The target was methionine--tRNA ligase from the TACK group.

Target sequence: MSLLDFGDFAKLDIRVGLIVKAERVPGAKKLLHLEIDFGGDVKSCVAGLAEYYSHEELLNKMVAAVMNLKPRKMFGFESQVMLLAAIDRQDPSKVSLLIPDRPVQAGSKVT

Starting antibody Fv, with heavy (H:) and light (L:) chains each numbered sequentially: VH: QITLKESGPTLVKPTQTLTLTCTFSGFSLATDRRIKSWIRQPPGKALEWLASIDVRDGKYYNPSLKSRLTVTKDTSKNQVVLTMTNMDPVDTATYYCARDVFSGMAYWGQGTLVTVSS VL: DIQMTQSPSSLSTSVGDRVTITCRASQDIFNFLAWYQQKPGKAPKLLIYDVELLLSGVASRFSGSGSGTDFTFTISSLQPEDVATYFCQQSFTDPVTFGQGTKLEIK

All structures and outcomes described here were computed rather than measured, and real binding may differ.

Given H:Phe102→Trp, L:Phe30→Trp and L:Thr93→Phe, the first candidate was expected to bind less well than the starting design, which served as the template. The mutations added aromatic bulk to CDR-H3, CDR-L1 and CDR-L3, but neither antibody could be placed reliably on the target, so no contact explained the decline.

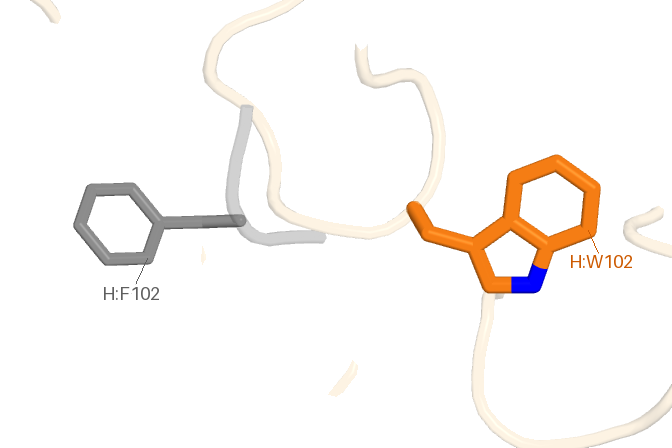
H:Phe102→Trp is overlaid with the old side chain in gray and the new in orange; target residues, elsewhere blue, are too distant to appear. Throughout, dashed lines are the polar contacts of just the one model drawn; only those that persist from model to model count as bonds in the text.

Computed against the template, H:Phe102→Leu with L:Phe92→Leu and L:Asp94→Thr was negative for binding. CDR-H3 lost a ring, and CDR-L3 lost both a ring and a charge. The binding mode remained uncertain, as did the cause.

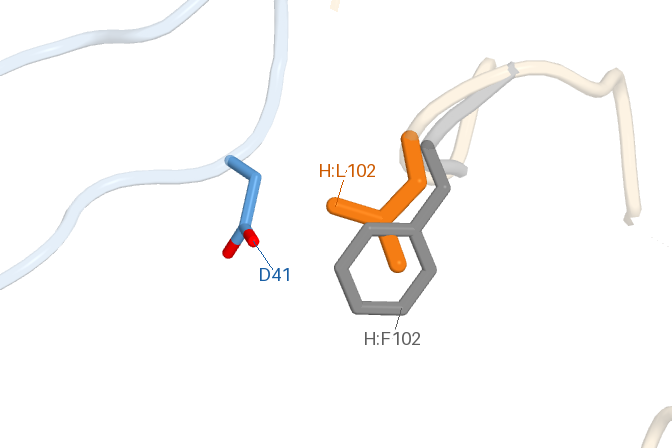
H:Phe102→Leu is shown near target Asp41, with the old binder superimposed on the new pose.

For H:Arg56→Gln in CDR-H2 with H:Asp100→Arg in CDR-H3, the predicted verdict was unfavorable. One mutation removed a positive charge and the other reversed a negative one, but there was no dependable complex in which to trace their effects.

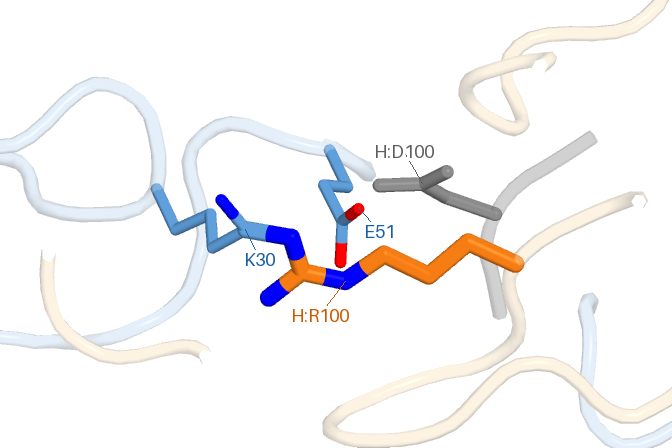
H:Asp100→Arg is shown with target Lys30 and Glu51.

Combining H:Ser52→Arg, H:Val101→Ile and L:Phe30→Ser was predicted to disfavor complex formation. Side chains grew in CDR-H2 and CDR-H3 while CDR-L1 gave up a ring, again without a settled interface to interpret.

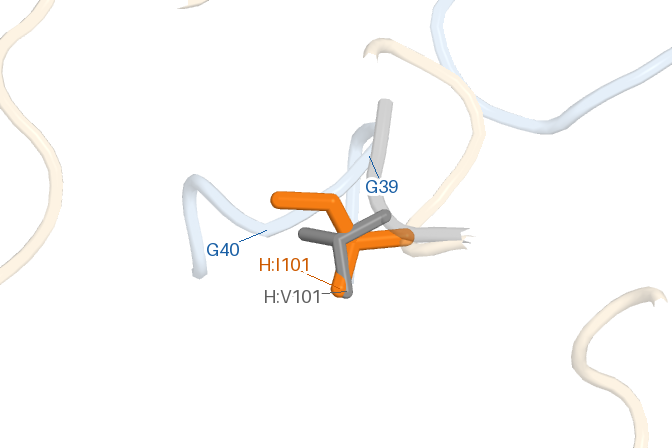
H:Val101→Ile is shown near target Gly39 and Gly40, with the two binders superimposed.

Given H:Arg33→Thr, H:Arg34→Val and H:Val101→Asn, diminished binding was expected. This candidate stripped two positive charges from CDR-H1 and made CDR-H3 more polar. Its placement was too doubtful to suggest a reason.

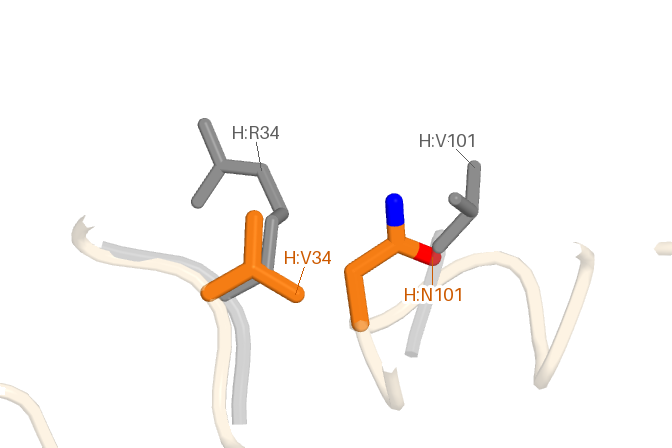
H:Arg34→Val and H:Val101→Asn appear in an overlay, with no target residue near enough to draw.

The computed outcome of H:Phe102→Ile with L:Phe30→Met was roughly flat for binding. Exchanging these CDR-H3 and CDR-L1 rings for other hydrophobic groups left the orientation unresolved, and the starting design remained the template.

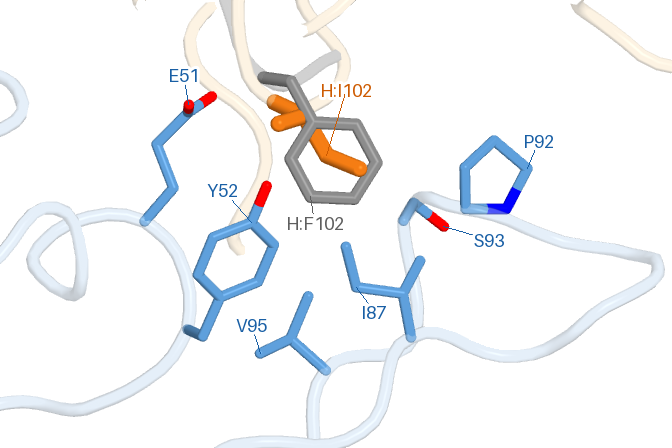
H:Phe102→Ile is shown among target Glu51, Tyr52, Ile87, Pro92, Ser93 and Val95.

For H:Phe102→Arg alone, the predicted verdict was strongly favorable, and this candidate became the template. Where phenylalanine had given no defined complex, the arginine's backbone hydrogen-bonded to target Lys30 and Tyr52, and the residue lay against target Ile87, Pro92 and Val95. Arginine carries a charged tip on a flexible hydrocarbon stem. It plausibly covered this nonpolar patch while keeping its tip hydrated, a combination that the hydrophobic residues tried here could not offer.

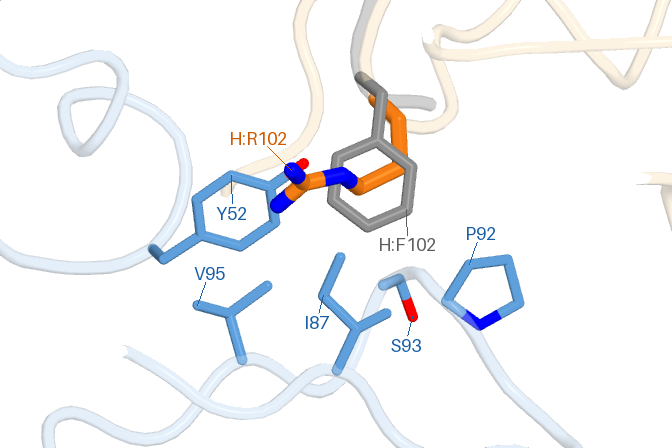
H:Phe102→Arg is shown with target Tyr52, Ile87, Pro92, Ser93 and Val95.

Together, H:Arg34→Trp, H:Asp54→Tyr and H:Asp100→His were predicted to disfavor complex formation greatly. In the template, H:Arg34 had hydrogen-bonded to the backbone of target Glu51 and Ser93, while H:Asp54 in CDR-H2 and H:Asp100 had formed salt bridges with target Arg24 and Lys30, respectively. With rings at all three positions, the antibody no longer docked reliably. Lost charge pairing was a reasonable explanation, although no single mutation could be blamed.

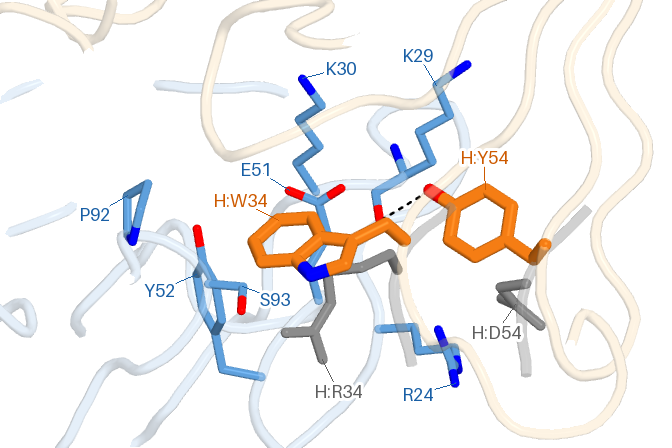
H:Arg34→Trp and H:Asp54→Tyr are shown with target residues including Arg24, Glu51, Tyr52 and Ser93.

Given H:Asp100→Lys alone, sharply diminished binding was expected. The aspartate had paired with target Lys30 while sitting close to the like-charged target Glu51. Lysine might have suited that glutamate, yet the defined binding mode disappeared, suggesting that the bridge mattered more than the nearby repulsion.

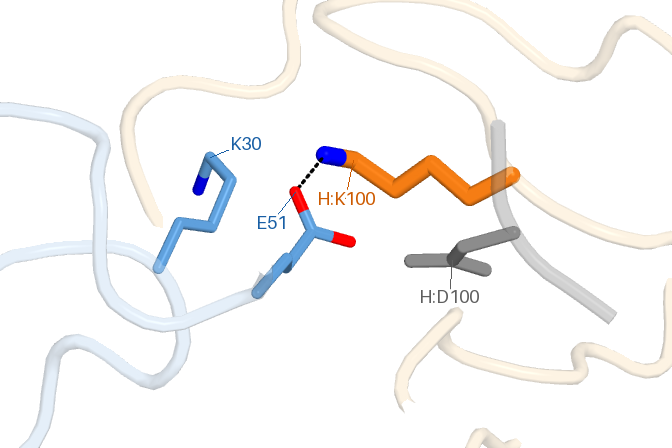
H:Asp100→Lys is shown beside target Lys30 and Glu51.

Computed against the template, H:Arg34→Met with H:Ser52→Gly was strongly positive for binding, and both mutations were carried forward. In CDR-H1, methionine gave up the arginine's hydrogen bonds but kept its packing on target Tyr52 and Ser93 and extended it to Glu51. In CDR-H2, glycine lost the serine's contact with target Lys29.

Neighboring residues shifted too. H:Arg33 moved its hydrogen bonds from the backbone of target Ala50 and Tyr53 to that of Glu51 and Tyr52, and H:Arg56 replaced it against target Ser54. Smaller side chains may have let the loops settle better, but the contacts did not clearly explain so large a gain or assign it to either mutation.

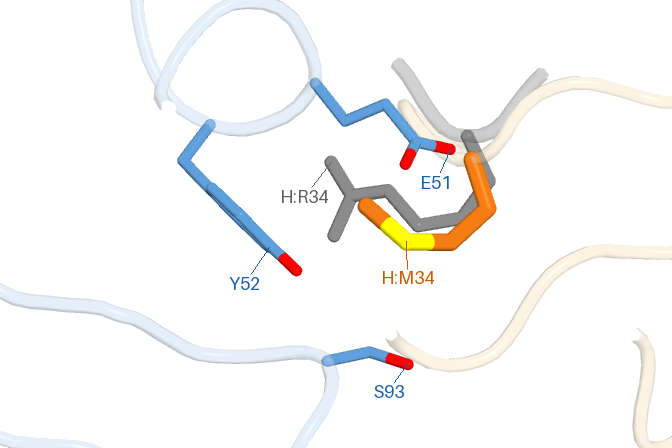
H:Arg34→Met is shown with target Glu51, Tyr52 and Ser93.

For H:Arg56→Lys, H:Arg102→Gly and L:Asp94→Ile, the predicted verdict was strongly unfavorable. Lysine preserved a salt bridge to target Glu56 but no longer rested on Ser54. Glycine kept the backbone hydrogen bond to target Lys30 while losing the bond to Tyr52 and the packing on Ile87 and Pro92. In CDR-L3, the aspartate had hydrogen-bonded along the backbone of target Gly27, Ala28 and Lys29 and paired with that lysine's charge, whereas isoleucine only grazed the loop. Any of these losses could have contributed.

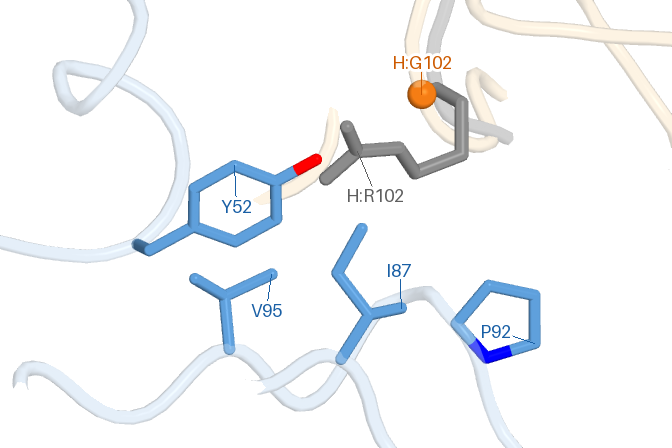
H:Arg102→Gly is shown with target Tyr52, Ile87, Pro92 and Val95.

On its own, H:Arg102→Asp was predicted to disfavor complex formation markedly. The residue's backbone still bonded to target Lys30 and Tyr52, but packing on Ile87 and Pro92 vanished, as did the bridge from H:Asp54 to target Arg24. Backbone bonds were apparently not enough, and a short carboxylate probably made a poor cover for the nonpolar patch.

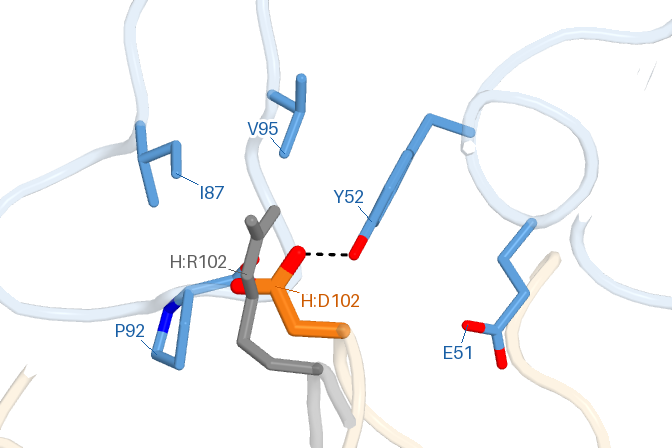
H:Arg102→Asp is shown with target Glu51, Tyr52, Ile87, Pro92 and Val95.

Given H:Asp100→Glu, much weaker binding was expected. Glutamate retained the salt bridge to target Lys30 and stayed near the charge of target Glu51, but no longer packed against it. Elsewhere, H:Trp49 left target Lys29, and L:Asp94 lost its bond to the backbone of target Ala28. One extra methylene seemed to have displaced the interface, implying that length mattered here as well as charge.

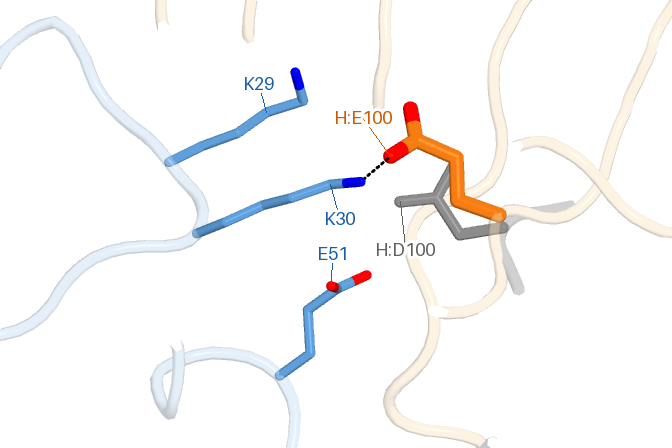
H:Asp100→Glu is shown beside target Lys29, Lys30 and Glu51.

The computed outcome of H:Arg102→Tyr, L:Phe30→Trp and L:Ser91→Tyr was strongly negative for binding. In the template, H:Arg102 had covered target Ile87 and Pro92, L:Phe30 had rested on target Arg72 and Met74, and L:Ser91 in CDR-L3 had touched target Lys30. The candidate had no trustworthy placement. Crowding by the new rings was possible, though their effects could not be separated.

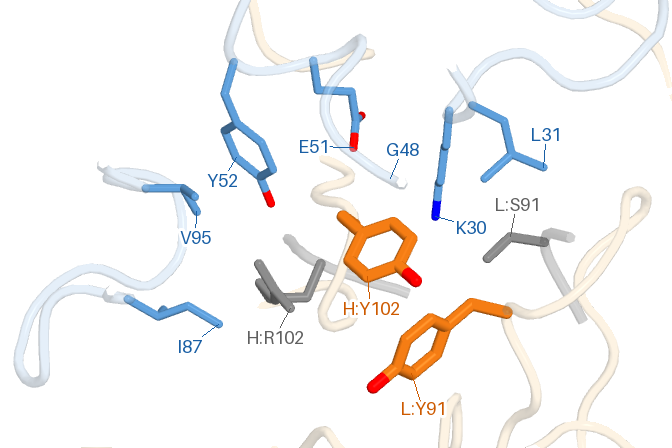
H:Arg102→Tyr and L:Ser91→Tyr are shown with target residues including Lys30, Leu31, Tyr52 and Ile87.

For H:Arg56→Glu with L:Asp94→Glu, the predicted verdict was strongly unfavorable. H:Glu56 found a salt bridge with target Arg24 but set a negative charge beside target Glu56, the arginine's former partner. L:Glu94 kept the main-chain bond to target Gly27, yet lost the bridge to target Lys29 and the bonds to the backbone of Ala28 and Lys29. Repulsion at one site and excess length at the other may both have counted.

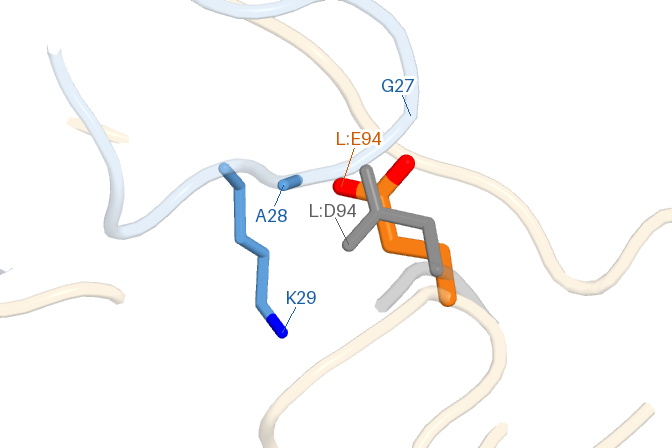
L:Asp94→Glu is shown with target Gly27, Ala28 and Lys29.

The CDR-L3 mutations L:Phe92→Tyr, L:Pro95→Ala and L:Val96→Asp were predicted to favor complex formation, and all entered the template. Valine had only brushed target Lys29, whereas aspartate formed a salt bridge with it. Tyrosine kept the ring's contacts with target Leu31 and Phe75 but not Met74, and alanine lightly touched target Lys29 where proline had made no lasting contact. H:Arg33 also returned to the backbone of target Ala50 and Tyr53. The new charge pair was a plausible contributor, but it was never tested alone.

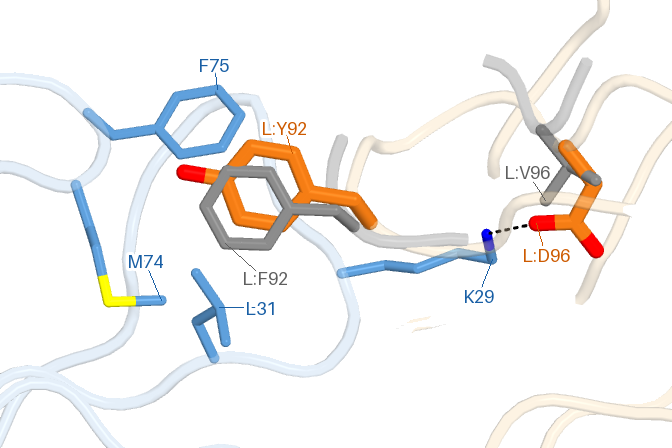
L:Phe92→Tyr and L:Val96→Asp are shown with target Lys29, Leu31, Met74 and Phe75.

Given H:Arg99→Leu, L:Ser91→Asp and L:Tyr92→Thr, greatly diminished binding was expected. In CDR-H3, leucine could not replace the arginine's hydrogen bond to target Ser93. Threonine still met target Phe75 but not Leu31, and H:Met34 lost its packing on target Glu51 and Tyr52. L:Asp91 turned the serine's hydrogen bond with target Lys30 into a salt bridge, which apparently did not compensate.

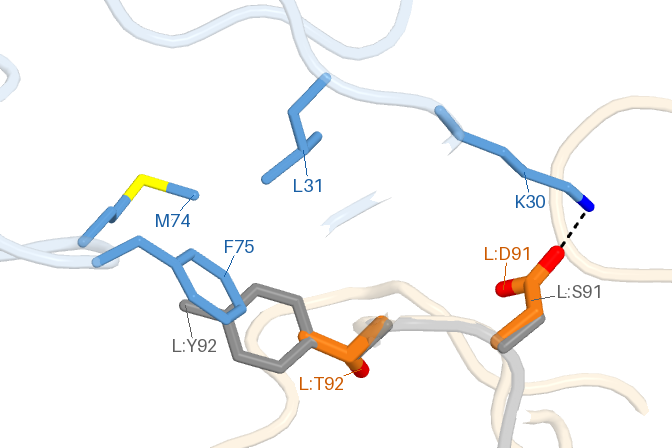
L:Tyr92→Thr and L:Ser91→Asp are shown with target Lys30, Leu31, Met74 and Phe75.

The best design overall therefore carried H:Arg34→Met, H:Ser52→Gly, H:Phe102→Arg, L:Phe92→Tyr, L:Pro95→Ala and L:Val96→Asp. It ranked far above the start in predicted binding, and its interface was modelled with confidence.

Final sequence: VH: QITLKESGPTLVKPTQTLTLTCTFSGFSLATDRMIKSWIRQPPGKALEWLAGIDVRDGKYYNPSLKSRLTVTKDTSKNQVVLTMTNMDPVDTATYYCARDVRSGMAYWGQGTLVTVSS VL: DIQMTQSPSSLSTSVGDRVTITCRASQDIFNFLAWYQQKPGKAPKLLIYDVELLLSGVASRFSGSGSGTDFTFTISSLQPEDVATYFCQQSYTDADTFGQGTKLEIK

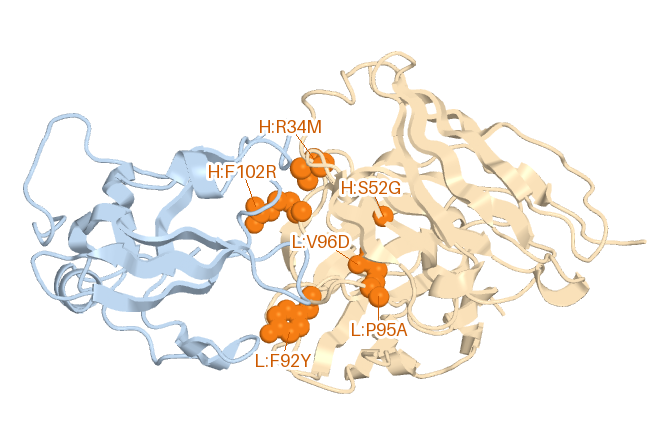
The final complex is shown with the target in pale blue, the binder in pale orange and side chains differing from the start as orange spheres.

The predictions favored a binder that met the target's Lys29 and Lys30 with short acidic side chains: L:Asp96 and H:Asp100 for salt bridges, and L:Asp94 for hydrogen bonds to the adjoining backbone. They most clearly favored H:Arg102, long and polar at its tip, over target Ile87 and Pro92. Around these positions, the preferred design paired H:Asp54 with target Arg24 and H:Arg56 with target Glu56, laid H:Arg33 and H:Met34 along target Glu51 and Tyr52, and bonded H:Arg99 to target Ser93. Aromatic rings completed the interface, with L:Phe30 on target Arg72 and Met74 and L:Tyr92 on target Leu31 and Phe75.

On the evidence of single mutations, the predictions argued against reversing or lengthening H:Asp100 and against replacing H:Arg102 with phenylalanine or aspartate. Less certainly, because the mutations came in groups, they also disfavored replacing H:Arg56, L:Ser91 or L:Asp94. Matching the target's charges appeared to help only when the surrounding packing and hydrogen bonds were largely preserved.